The target is an Impact N-terminal domain-containing protein from Pinctada imbricata: MAPRAEDVLTVDIREKDELDKMEMVNTKSLVEAGNKFKGSGMPVKCINDVRKMYKKVVSDASYAGANHNVLVYRTDEEDGFCDDSEFGAGKRLLSILRQKNVKNIAVVVSRWYGGRQIGPKRFDMMEKILFDVLNELKM

The starting design is a 66-residue minibinder: QLLSLYSEAEREANARVVLAKARRKTPGGKPSPEQLRNVVAMLVDDGVVTPEEAERILAEALAERQ

In silico complex, binder last:
């Protein structure tokens, strides 16, 4: 159901051209306790849009090195998330989209390890990144 | 907190998922002992496992490098 990062094996040349044309917002990075966070987002209508968006993000060299690329989405067909081993993150981000009644969006929140002792604050940072994406999309 | 949501068995399984990802991202599939220590330290920081669980998980990961 939800797309998974490990399912992206390759992107051929024709697919790369299509993905390169997709318009996404990308936030500035936030750093907390040495950990870096960044967001990517775009409007979507269907799950196929989400799959393409996620593939674009995880295949990008600048994001491929992230320790977690957490996906959250709401489409006309379904809502969902992929934690990408950041356990609990996707559910929290989806609940925020639902609470604010924001629909037809896909967001990836990316995290790079760096320092120590971030703990639960990482979820606060991911939430801040989600809001930055929403603001840039005017949603 | 994550610790209260998962049993010990589930926490260790979650930790192994993270370590498996680290192996896939490492050329040759063999992270250095320092890389393994760093990942396991972050698992403790994130509340994925307790420090005691982390010691076992790290020992297992280091042994598997053989």
């Amino acid at each position: 159901m939800a797309p998974r990062a490990e399912d992206v094996l390759t992107v051929d040349i024709r697919e790369k051209d299509e993905l390169d044309k997709m318009e996404m917002v990308n936030t500035k990075s936030l750093v907390e306790a040495g950990n870096k966070f960044k967001g990517s987002g775009m409007p979507v209508k269907c799950i196929n849009d989400v799959r393409k968006m996620y593939k674009k993000v995880v295949s990008d060299a600048s994001y491929a090195g992230a320790n977690h690329n957490v996906l959250v989405y709401r489409t006309d067909e379904e809502d969902g998330f992929c934690d990408d081993s950041e356990f609990g993150a996707g559910k929290r981000l989806l609940s925020i989209l639902r609470q604010k009644n924001v629909k037809n969006i896909a967001v990836v929140v990316s995290r790079w390890y760096g320092g120590r002792q971030i703990g639960p604050k990482r979820f606060d940072m991911m939430e801040k990144i989600l809001f930055d994406v929403l603001n840039e999309l005017k949603m | 907190q994550l610790l209260s949501l998962y049993s010990e068995a589930e926490r260790e399984a979650n930790a192994r998922v993270v370590l498996a990802k680290a192996r896939r991202k490492t050329p040759g599939g063999k992270p250095s002992p320092e890389q393994l220590r760093n990942v396991v330290a972050m698992l403790v920081d994130d509340g994925v496992v307790t420090p005691e669980e982390a010691e076992r998980i790290l020992a297992e990961a280091l042994a598997e490098r053989q």

The site is mostly loop. The target's aromatic F87 follows the acidic stretch D83 to E86, and the basic K91, R92, R111 and R122 lie nearby, along with Y113 and Q117 to G119. At the start, the binder's L2, N14, V18 and V48 gather around F87. Its first helix presents K21 and K25 to target loops, and its second presents A41, M42, D45 and D46.

All structures and binding outcomes here are predictions, with no experimental measurements behind them. Each design is compared with the parent sequence, meaning the best one so far. Substitutions always refer to the binder.

## Design 1: D45F+D46E

Suppose D45F+D46E were present. Would the predicted binding be poorer?

Result: Yes, much poorer. In the parent, D45 forms a salt bridge with the target's R116 and hydrogen-bonds to the Q117 backbone, while D46 pairs with R111 and R122. The variant has no reliable pose. Glutamate keeps the charge and phenylalanine removes it, making D45F the likelier cause, though the pair cannot prove this.

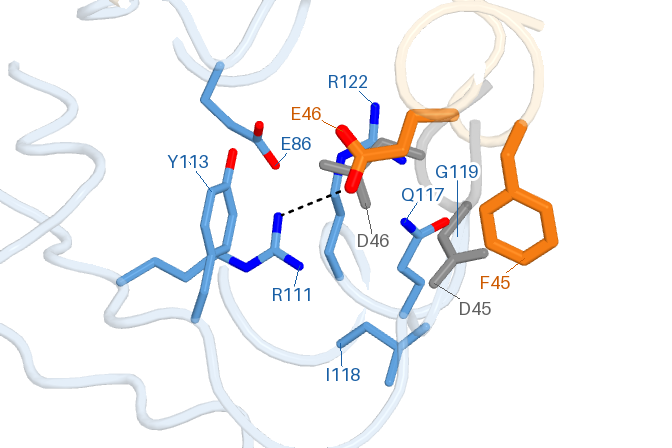
D46E and D45F near the target's R111, Q117 and R122, with old side chains gray, new ones orange and target residues blue. Each close-up shows one of several predicted models, with close polar atoms joined by dashes; the text counts only contacts that most of the models share.

## Design 2: R24K

Would the R24K variant be a stronger or a weaker predicted binder?

Result: Neither; it seems equivalent. In the first helix, R24 only grazes the target's E6, and lysine grazes E6 and L9. K25 loses its hydrogen bond to the target's A64 backbone at no evident cost. Exchanging positive residues at this fringe seems to matter little, and the parent stays.

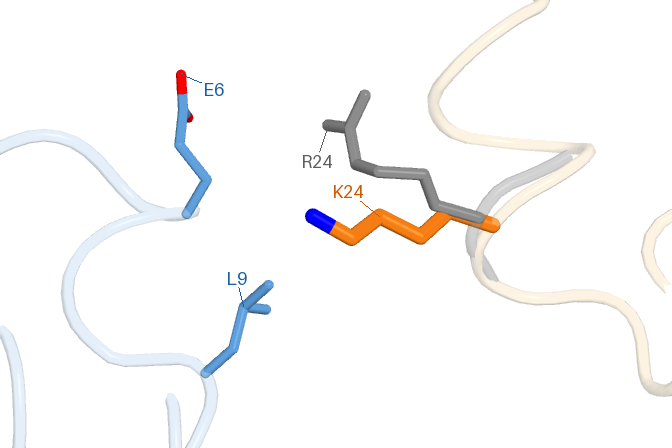
R24K beside the target's E6 and L9.

## Design 3: L2V+V17I

Does L2V+V17I strengthen the modelled binding?

Result: No, it gets far weaker. L2, in the N-terminal loop, rests against the target's F87, while V17 in the first helix just brushes S85 and F87. The variant cannot be placed with confidence. Shortening one side chain and enlarging the other may spoil the fit around the ring, but either could be responsible.

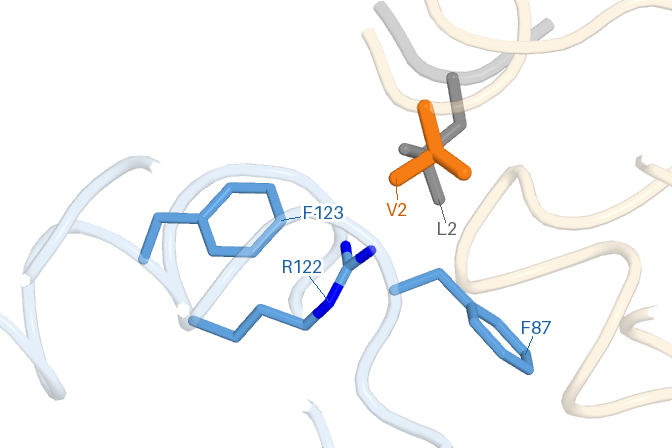
L2V with the target's F87, R122 and F123.

## Design 4: L5E+D46E

Does L5E+D46E do anything to predicted binding?

Result: Yes, it strengthens it. L5, in the N-terminal loop, has no lasting contact, whereas E5 forms salt bridges with the target's K91 and R92. E46 keeps the aspartate's pairing with R111 and R122. The binder's Y6 and V17 now pack against F87, and Y6 hydrogen-bonds to the G88 backbone, while A41 and D45 stop packing against R116 and K25 releases A64.

The new charge pairing plausibly anchors the loop, although this design does not separate the substitutions. Both enter the parent sequence.

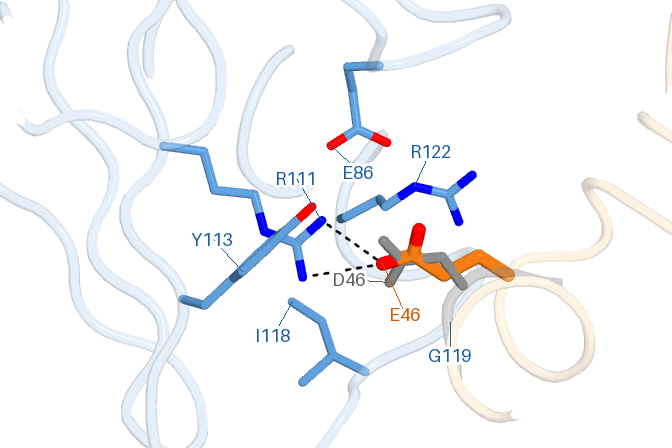
D46E among the target's E86, R111, Y113 and R122.

## Design 5: K25R

Is the K25R variant predicted to outperform the parent sequence?

Result: Yes, it outperforms it. In the current parent, K25 of the first helix only skims the target's A66 and N67. Arginine makes a hydrogen bond to the G65 backbone, perhaps because its longer reach and broad guanidinium group suit exposed loop carbonyls. K25R is carried forward.

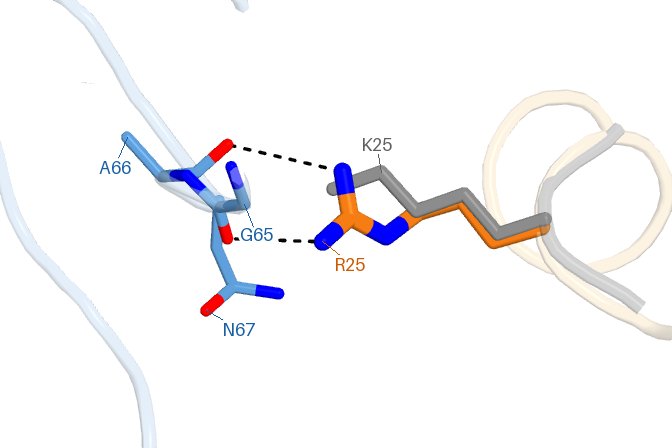
K25R beside the target's G65, A66 and N67.

## Design 6: A9P

Suppose A9P were present. Would the design be expected to bind more poorly?

Result: No, about as well as before. Neither alanine nor proline keeps steady contact with the target here. Proline often disrupts helices, but position 9 lies near the beginning of the first helix, where it is more easily accommodated. The parent is unchanged.

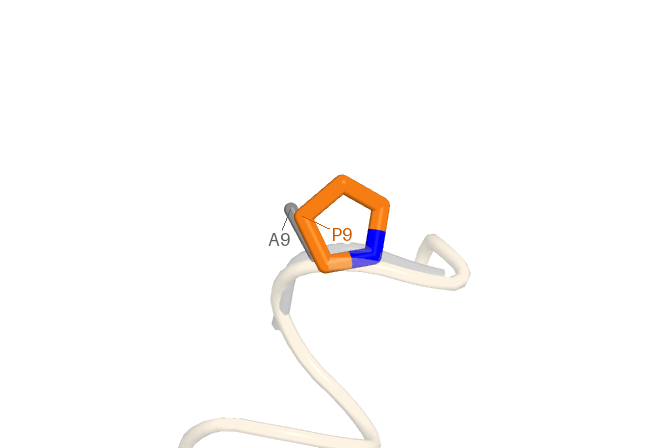
A9P, with no target residue close enough to be drawn.

## Design 7: L2S+R25T

Would L2S+R25T make a stronger or a weaker candidate for binding?

Result: Much weaker, the prediction suggests. In this parent, L2 lightly touches the target's F87, R122, F123 and neighbors, and R25 bonds to the G65 backbone. No dependable pose emerges for the variant. Serine gives up hydrophobic surface and threonine lacks arginine's reach, so both could contribute.

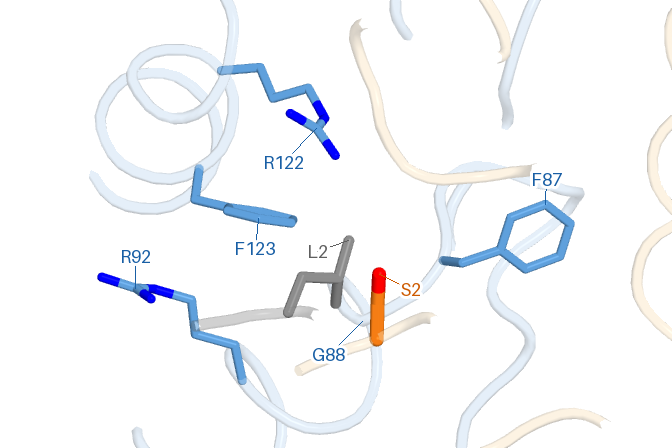
L2S near the target's F87, R92, R122 and F123.

## Design 8: Y6L+K21N

Does Y6L+K21N strengthen the computed binding?

Result: No, it becomes far weaker. Leucine loses Y6's packing on the target's F87 and its bond to G88. K21 forms a salt bridge with D84 and hydrogen bonds with S85 and the N67 backbone, but the shorter, neutral asparagine hardly reaches D84 or S85.

The binder shifts. R25 takes over D84 and N67, and L3 meets F87, but E5 leaves K91 and R92, and V17 leaves F87. These replacements apparently fail to compensate, and the loss cannot be assigned to one substitution.

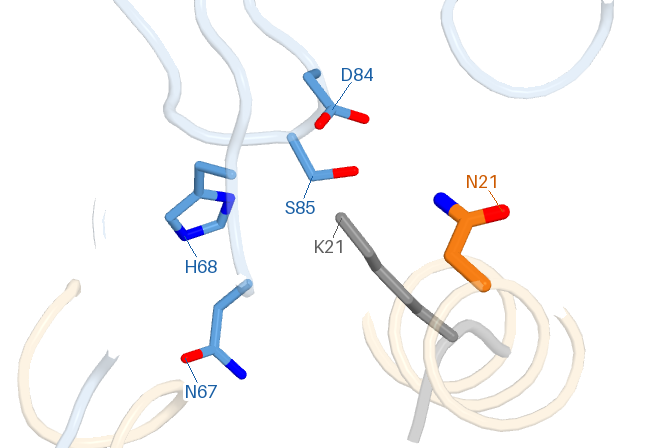
K21N with the target's N67, H68, D84 and S85.

## Design 9: E46K

Does E46K have any effect on predicted binding?

Result: Yes, it weakens it greatly. E46, in the second helix, forms salt bridges with the target's R111 and R122, and also packs against R122 and bonds to it through the backbone. With lysine, no credible pose remains. Although the target's acidic E86 is close, the arginines seem to dominate this spot, attracting aspartate or glutamate and repelling lysine.

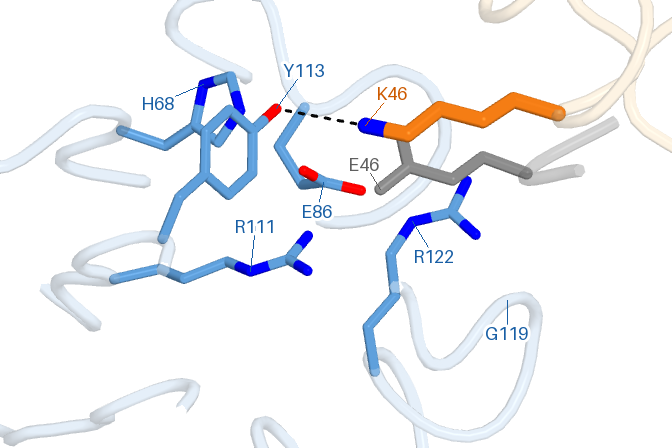
E46K among the target's E86, R111 and R122.

## Design 10: R25V+D45L

Is the R25V+D45L variant expected to outperform the parent sequence?

Result: No, it falls far short. R25 bonds to the target's G65 backbone, and D45 now lies against Q117 and bonds to the G119 backbone. The variant's placement is uncertain. Neither new side chain can form hydrogen bonds, which may explain the loss without showing which position matters more.

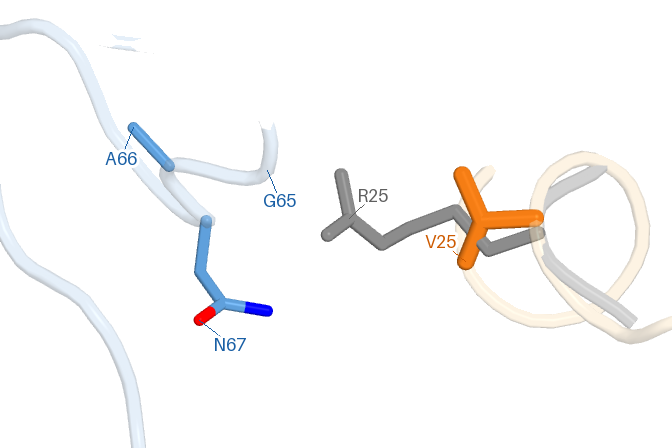
R25V near the target's G65, A66 and N67, with the variant laid onto the parent's pose.

## Design 11: E5Q+N14E

Suppose E5Q+N14E were present. Would the modelled binding suffer?

Result: Yes, severely. E5 pairs with the target's K91 and R92, and N14 in the first helix lies against F87. The variant yields no trustworthy pose. Glutamine cannot form salt bridges, and E14 would bring negative charge toward an aromatic ring and the acidic E86. Either change might be costly.

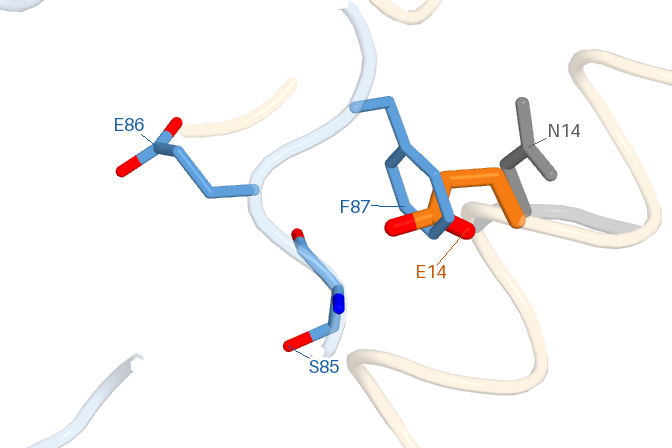
N14E near the target's S85, E86 and F87, with the variant laid onto the parent's pose.

## Design 12: E5L

Would the E5L variant be a stronger or a weaker predicted binder?

Result: Far weaker, it seems. Restoring the original leucine removes the charge that pairs with the target's K91 and R92, and the pose becomes unreliable. Because this substitution comes alone, it supports the inference that E5 contributes to the gain in design 4.

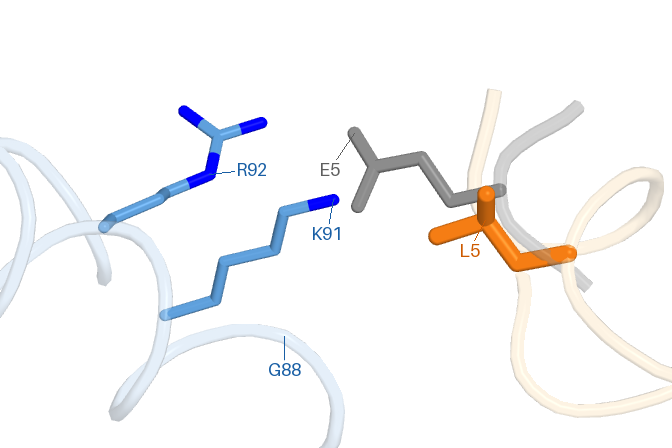
E5L beside the target's G88, K91 and R92.

## Design 13: M42R

Does M42R strengthen the predicted binding?

Result: Yes, it does. M42, in the second helix, packs against the target's Y113 and Q117, and arginine's long side chain does the same. It also brings positive charge near the target's R111, and R25 loses its bond to G65, so the contacts do not explain the gain. M42R joins the parent sequence.

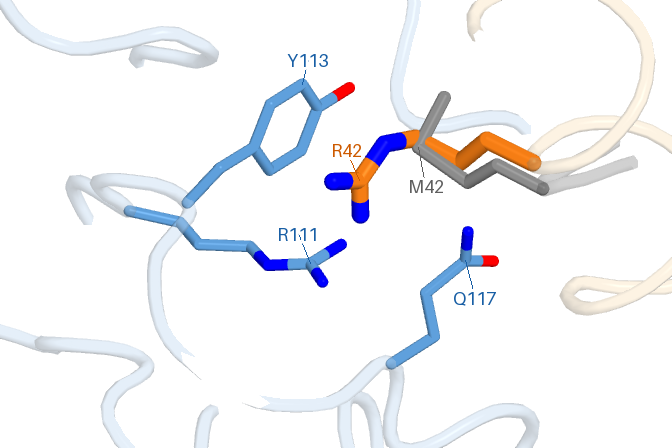
M42R with the target's R111, Y113 and Q117.

## Design 14: A41Q+D45F

Does A41Q+D45F do anything to computed binding?

Result: Yes, it weakens it sharply. A41 in the second helix just grazes the target's Q117, and glutamine finds no steady contact. F45 packs against Q117 and G119 but lacks aspartate's hydrogen bond to the G119 backbone. That exchange is a plausible cause, though A41Q may add to it.

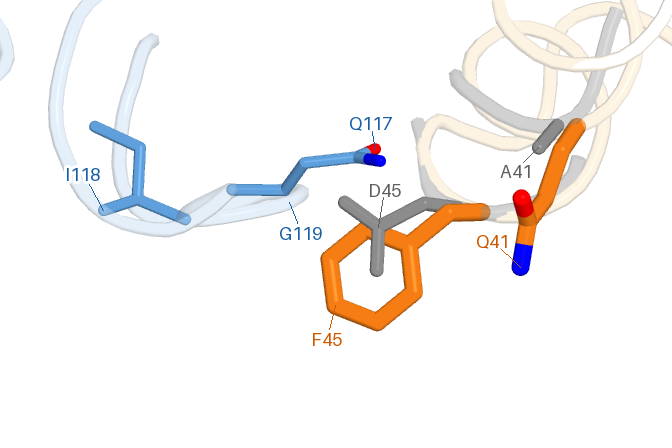
D45F and A41Q beside the target's Q117, I118 and G119.

## Design 15: E8P+D45F

Is the E8P+D45F variant predicted to outperform the parent sequence?

Result: No, it underperforms. Position 8, early in the first helix, has no stable target contact with either residue. F45 again trades the G119 hydrogen bond for packing on the target's Q117 and G119. The drop is smaller than in design 14, for reasons the contacts leave unclear.

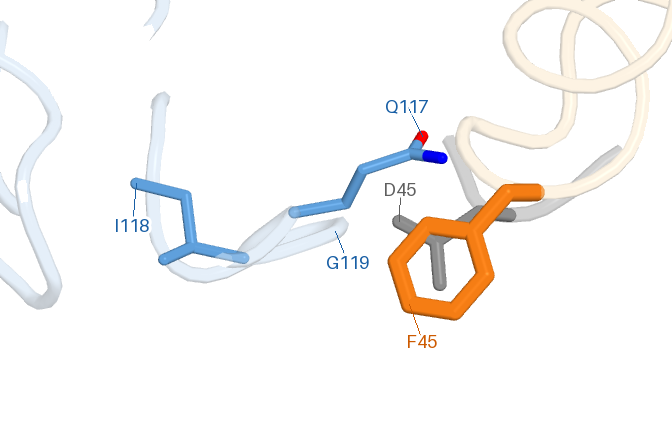
D45F against the target's Q117, I118 and G119.

## Design 16: D45Y

Suppose D45Y were present. Would the design be expected to bind more poorly?

Result: Yes, far more poorly. Tyrosine packs against the target's Q117, I118 and G119 but loses the G119 hydrogen bond. Far along the binder, E5 releases K91 and Y6 releases G88. With position 45 changed alone, the result suggests that this loop prefers a small hydrogen-bond acceptor to a bulky ring.

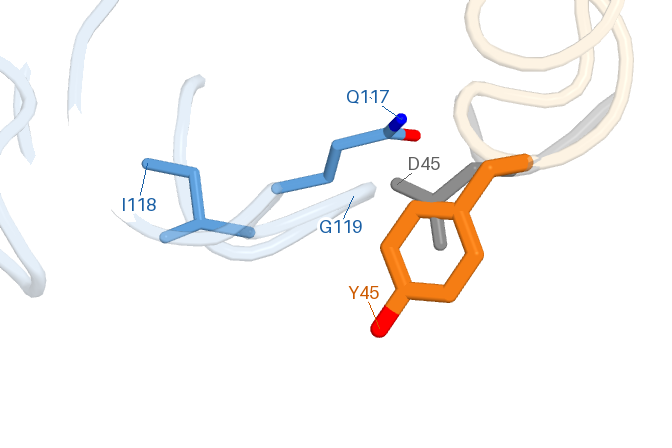
D45Y against the target's Q117, I118 and G119.

## What this target wants from a binder

The best overall is design 13, which carries L5E+K25R+M42R+D46E and is predicted to bind far better than the start, with a confidently modelled interface: QLLSEYSEAEREANARVVLAKARRRTPGGKPSPEQLRNVVARLVDEGVVTPEEAERILAEALAERQ

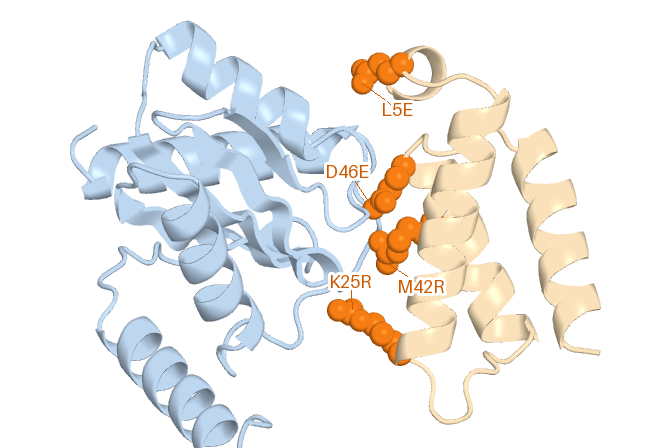
The final complex, with the target pale blue, the binder pale orange and side chains that differ from the start as orange spheres.

The predictions favor a close fit around the target's F87, supplied by the binder's L2, Y6, N14, V17, V18 and V48. Designs that alter this group fare badly, although each carries a pair of substitutions.

Around that center, they favor matched charges: glutamate at position 5 for the target's K91 and R92, an acid at 46 for R111 and R122, and lysine at 21 for D84. The evidence is most direct at 5 and 46.

They also favor side chains that bond to target backbone: Y6 to G88, D45 to G119, and R25 to the nearby loop, at A66 in the final model. At 42, arginine is preferred to methionine against Y113 and Q117, for unclear reasons.

Lysine at 24 and proline at 9 appear neutral. The predictions argue against removing the negative charge at 5, reversing it at 46, or replacing D45 with a large hydrophobic or aromatic side chain, even one that adds packing.